Scientist: The target is NAD(P)H-quinone oxidoreductase subunit O from Synechocystis sp.

Its sequence: MAAKMKKGSLVRVIRAQLENSLEAQASDRRLPDYLFHSKGEVLDLNEEYALVRFYVPTPNVWLRLDQIEALA

The starting antibody Fv: VH: QVQLQQSGPRLVRPSQTLSLTCAISGDSITSGYVAWSWIRQSPSRGLEWLGRTYYFGGWYNDYAVSVKSRITVNPDTSRNQFTLQLNSVTPEDTALYYCARDISDKSEEGMDYWGQGTLVTVSS VL: QSALTQPASVSGSPGQSITISCTGTSSDGGRILSVTWYQQHPDKAPKVLLYYVNKRASGVSSRFSGSKSGNTASLTISGLQAEDQADYHCSSKKILFTYVFGGGTKLTVL

Colleague: Every structure and outcome here is a prediction, and nothing is measured.

Scientist: Numbering each chain sequentially, with H: and L: for the antibody and no prefix for the target, round one makes H:G32V, H:S104L and L:R31K. The glycine grazes P57, the serine touches P59 and hydrogen-bonds to the N60 backbone, and the arginine meets E48 and Y49. What happens?

Colleague: The modelled interface deteriorates. Valine contacts P57 and lysine pairs with E48, but leucine, against T58 and P59, cannot make serine's hydrogen bond. H:Y33 also loses hydrogen bonds, so polar losses may outweigh the added packing.

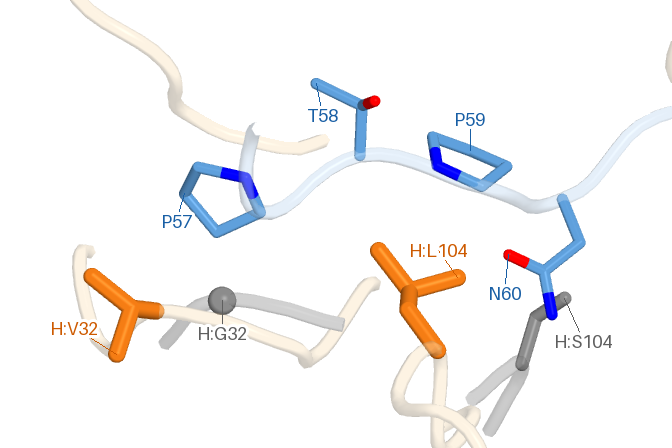
H:S104L and H:G32V near P57 to N60, with old side chains gray, new ones orange and target residues blue. Here and below, any dashes link polar atoms that lie close in one sampled model; the text follows the consensus of the predictions, so the two can differ.

Scientist: From the start again, what about H:F56Y and L:K93R? The phenylalanine lies against Y34, V56, P57 and T58; the lysine touches W62 and bonds to the N60 backbone.

Colleague: The pair is slightly superior by the score and becomes the current lead. Tyrosine keeps the same neighbours, while arginine retains W62 but loses the bond. These contacts don't explain the gain.

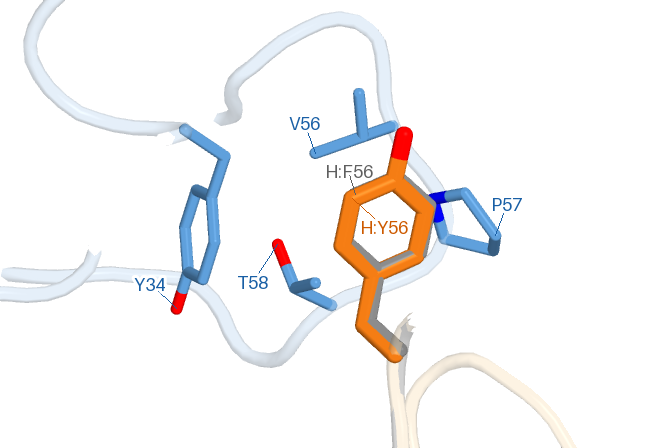
H:F56Y beside Y34, V56, P57 and T58.

Scientist: And L:I95P? That isoleucine contacts E23, Y49, W62, L63 and R64.

Colleague: It gives a better predicted binder and is kept. Proline touches only Y49, so it may help by restraining the shape of CDR-L3.

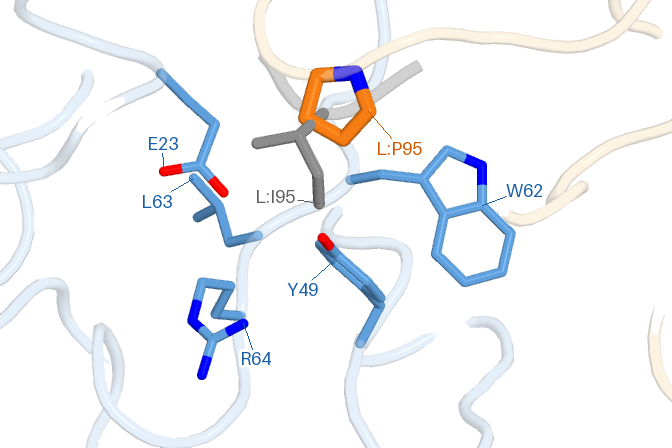
L:I95P with E23, Y49, W62, L63 and R64.

Scientist: Next come H:Y33E and H:S104W. The tyrosine hydrogen-bonds to R53 and P57, and the serine to N60.

Colleague: They are expected to hurt and are dropped. Glutamate forms a salt bridge with R53, and tryptophan covers T58 and P59. However, H:S104, H:D105 and L:Y52 no longer supply their bonds to N60, suggesting that bulk disturbs this network.

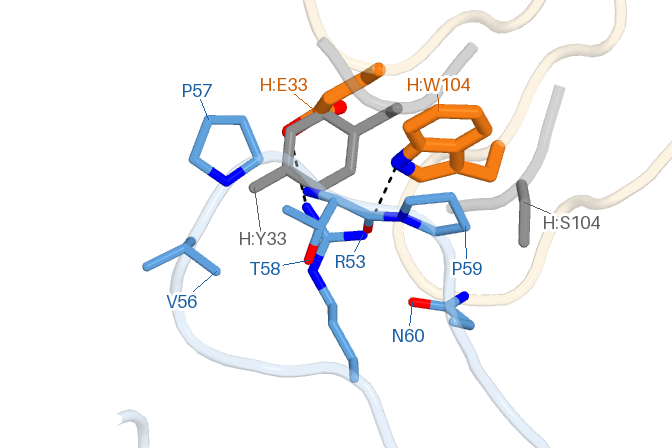
H:S104W and H:Y33E around R53 and V56 to N60.

Scientist: How do H:G58Q, L:R31K and L:K94A fare? Only the arginine has a steady partner, E48.

Colleague: The score is about level, so the current lead stays. Lysine preserves the salt bridge and touches Y49, while the other two make no lasting contact, which may explain the tie.

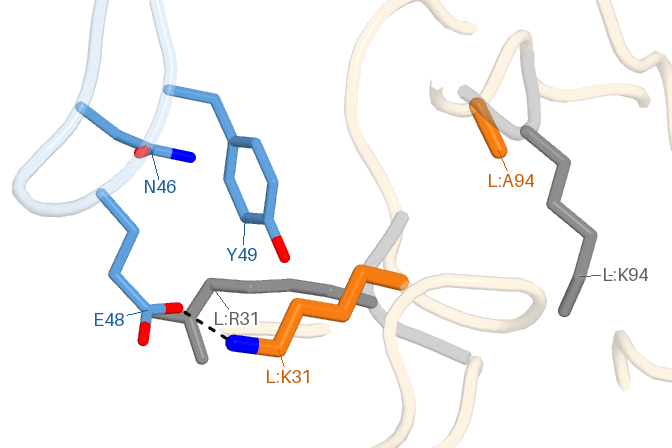
L:R31K and L:K94A, shown with N46, E48 and Y49.

Scientist: What of H:G32V with H:K106H? The glycine skims P57, and the lysine rests on L43 and R53.

Colleague: The modelled interaction gets weaker, and neither is kept. Valine reaches P57, but histidine hardly meets the target and L:Y52 loses its N60 bond. Looser contact around CDR-H3 may contribute.

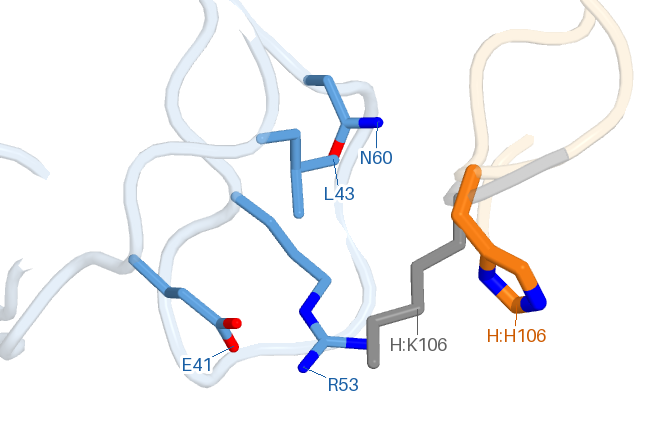
H:K106H near E41, L43, R53 and N60.

Scientist: This round pairs H:Y56M with L:L33M. The tyrosine spans Y34 and V56 to T58; the leucine touches Y49 and W62.

Colleague: It is a far poorer predicted binder and is discarded. H:M56 loses Y34, and L:M33 trades Y49 for D44, L45 and N46. Flexible methionines may fit these aromatic surfaces less snugly.

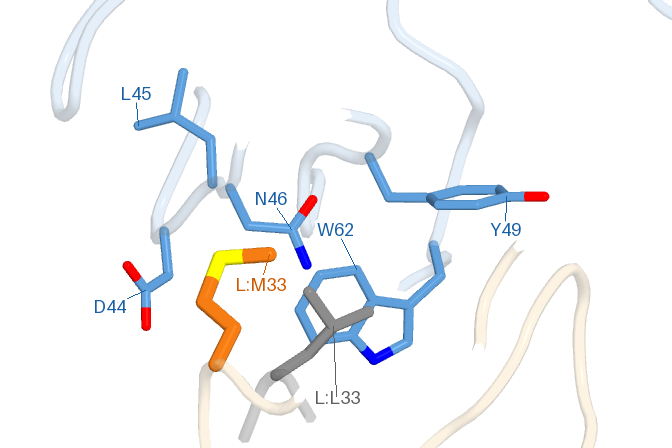
L:L33M near D44 to N46, Y49 and W62, with the old binder overlaid on the new pose.

Scientist: Suppose the substitutions are H:Y56L, L:P95Y and L:F97W. The tyrosine covers that Y34 patch, the proline meets Y49, and the phenylalanine touches L31, P32 and V61.

Colleague: That is far inferior by the score, so the current lead holds. No reliable placement emerges, leaving the cause unclear.

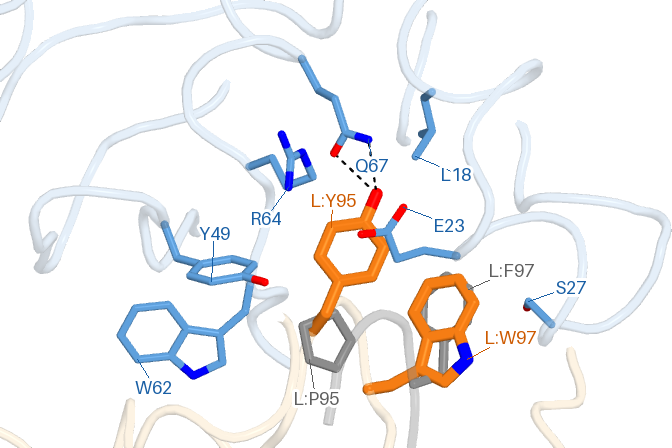
L:P95Y and L:F97W, with target residues including E23, Y49 and W62.

Scientist: And H:Y56W, H:S104N and L:F97M? The old residues' partners include Y34, N60 and P32, respectively.

Colleague: The modelled interface deteriorates sharply, and all are dropped. Tryptophan misses Y34, asparagine gives up N60 for a backbone bond to R53, and methionine touches P32, L35 and V61. Losing Y34 and N60 contacts is a plausible cause, though no substitution is isolated.

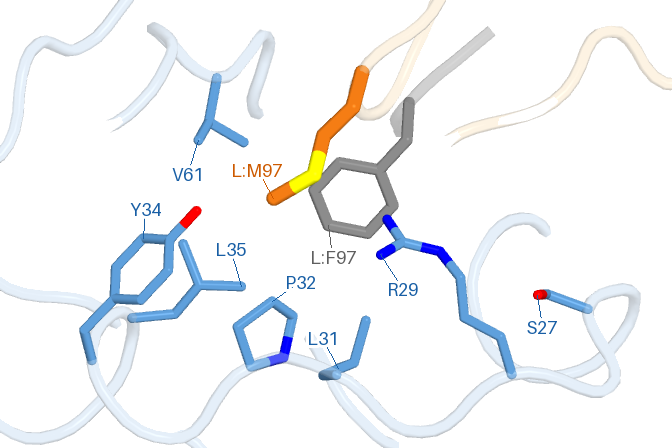
L:F97M among L31, P32, Y34, L35 and V61.

Scientist: Now H:Y54R, L:R31K and L:S34I. The tyrosine bonds to R29 and Y34 and lies against T58 and P59; the arginine pairs with E48; the serine bonds to W62.

Colleague: They are expected to hurt greatly and are left behind. The antibody shifts, H:R54 and L:K31 only brush the target, and isoleucine touches W62 without the bond. Since L:R31K is tolerated earlier, suspicion falls on the other two.

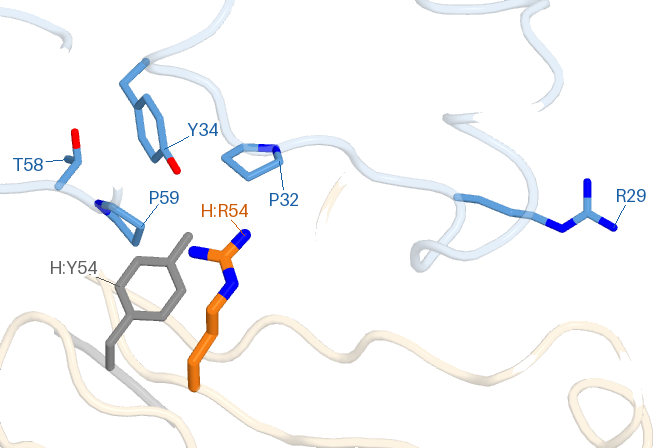
H:Y54R with R29, P32, Y34, T58 and P59.

Scientist: What about H:D105L, L:R31H and L:L33Y? The aspartate's backbone bonds to N60, the arginine pairs with E48, and the leucine meets Y49 and W62.

Colleague: The modelled interaction gets much weaker, so none stays. H:L105 still bonds to N60, but histidine loses E48 and tyrosine exchanges Y49 for N46. Histidine is mostly neutral, so the missing charge may matter.

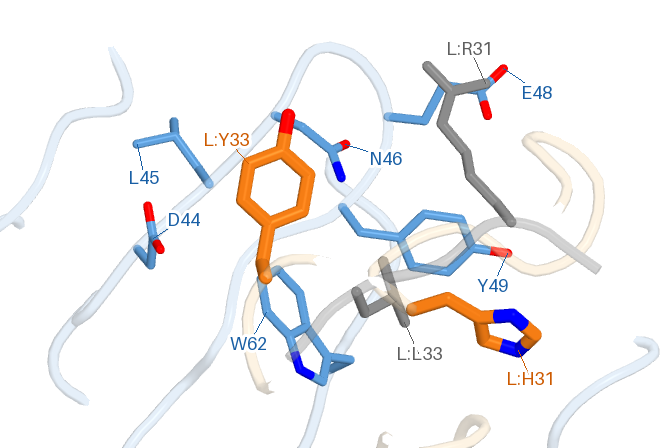
L:L33Y and L:R31H near N46, E48, Y49 and W62.

Scientist: And L:S34G alone, where serine touches and hydrogen-bonds to W62?

Colleague: It is inferior by the score and isn't adopted. Glycine's backbone bonds to D44, which apparently does not make up for W62 in this setting.

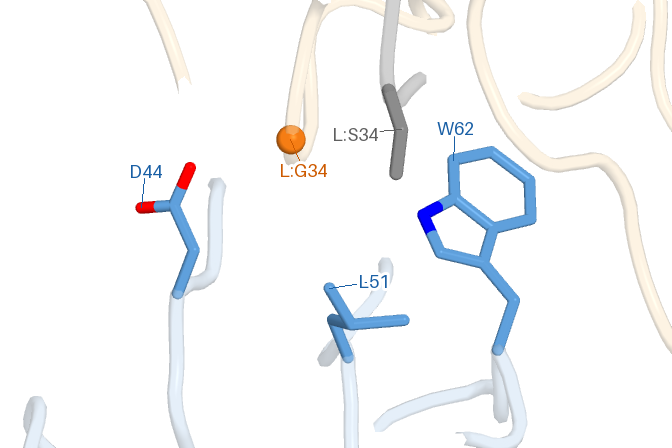
L:S34G with D44, L51 and W62.

Scientist: Next are H:G57S, L:R31K and L:I32L. Only the arginine engages the target, at E48.

Colleague: The modelled interface improves slightly, making this the current lead. Lysine keeps the salt bridge and the others have no steady partner, so the reason is unclear.

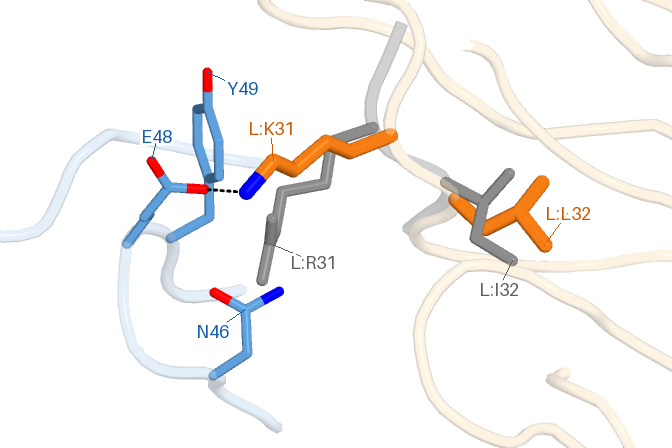
L:R31K and L:I32L, shown with N46, E48 and Y49.

Scientist: What does L:K94A do alone? That lysine has no stable target contact.

Colleague: Predicted binding is essentially unchanged, and it isn't kept. Alanine makes no stable contact either, consistent with a tolerant position.

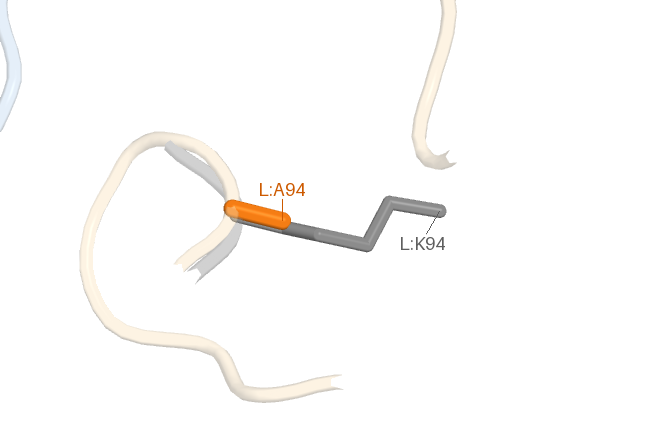
L:K94A, with no target residue near enough to draw.

Scientist: And L:S34G together with L:K94A? The serine still bonds to W62, and the lysine still lacks a target partner.

Colleague: Together they are expected to help slightly, and both join the current lead. Glycine only grazes W62, while H:S104 gains a backbone-to-backbone bond with N60. Neither helps alone, so glycine's effect may depend on the alanine or on the recent CDR-L1 substitutions.

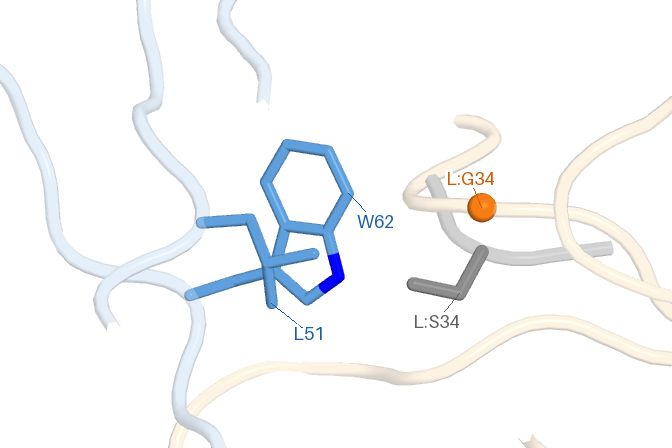
L:S34G beside L51 and W62.

Scientist: How about H:R52E and H:K106L? The arginine brushes P59; the lysine pairs with E41 and rests on L43 and R53.

Colleague: This is a much poorer predicted binder and is set aside. Glutamate finds no steady partner, leucine keeps only R53, and backbone bonds to N60 disappear. Either the charge reversal or the lost polar tip could unsettle the loops.

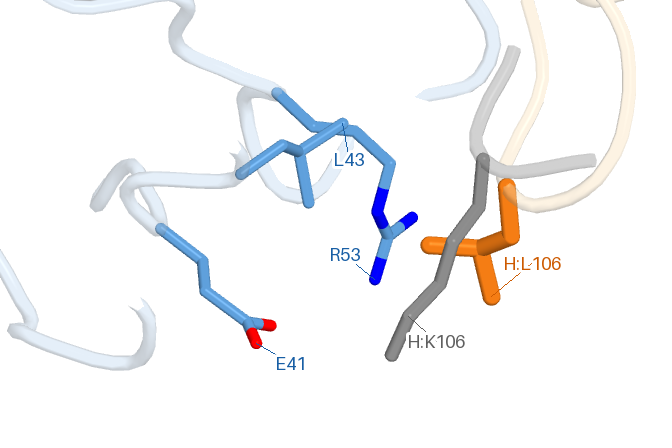
H:K106L near E41, L43 and R53.

Scientist: And H:K106N, replacing that same lysine against E41, L43 and R53?

Colleague: It roughly ties by the score, so lysine stays. Asparagine touches and hydrogen-bonds to R53, suggesting that another polar contact can replace the E41 salt bridge.

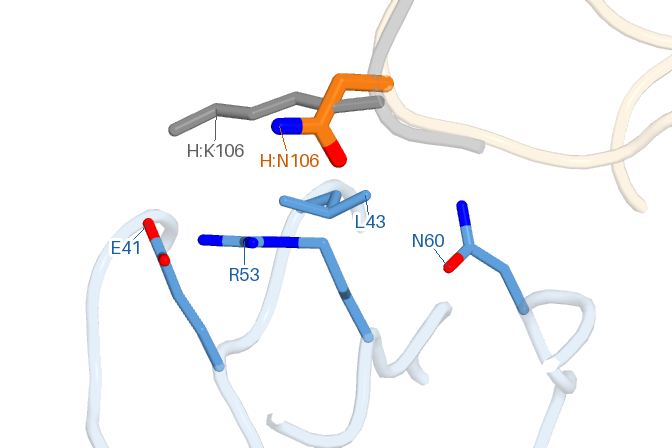
H:K106N with E41, L43, R53 and N60.

Scientist: Which design is best overall?

Colleague: The current lead, carrying H:F56Y, H:G57S, L:R31K, L:I32L, L:S34G, L:K93R, L:K94A and L:I95P. It is a far better predicted binder than the start, with a confidently modelled interface.

Its sequence: VH: QVQLQQSGPRLVRPSQTLSLTCAISGDSITSGYVAWSWIRQSPSRGLEWLGRTYYYSGWYNDYAVSVKSRITVNPDTSRNQFTLQLNSVTPEDTALYYCARDISDKSEEGMDYWGQGTLVTVSS VL: QSALTQPASVSGSPGQSITISCTGTSSDGGKLLGVTWYQQHPDKAPKVLLYYVNKRASGVSSRFSGSKSGNTASLTISGLQAEDQADYHCSSRAPLFTYVFGGGTKLTVL

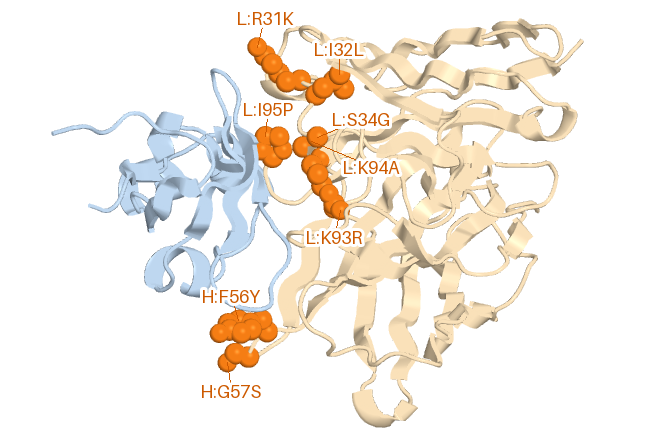
The final complex, with the target pale blue, the binder pale orange and changed side chains as orange spheres.

Scientist: So what does this target want from a binder?

Colleague: The predictions favor aromatic rings across P32, Y34 and V56 to P59, supplied by H:Y33, H:Y54, H:Y56, H:Y60 and L:F97. They favor small H:S104 within the hydrogen-bond network around N60, and lysine or asparagine at H:106 near R53. On the light chain, they favor a positive residue at L:31 facing E48, leucine at L:33 against Y49 and W62, and proline at L:95, the one gain traced to a single substitution.

They disfavor larger residues at H:104, losing the Y34 contact at H:56, and putting charges in place of H:Y33 or H:Y54. Those warnings come from combined substitutions, so each is tentative.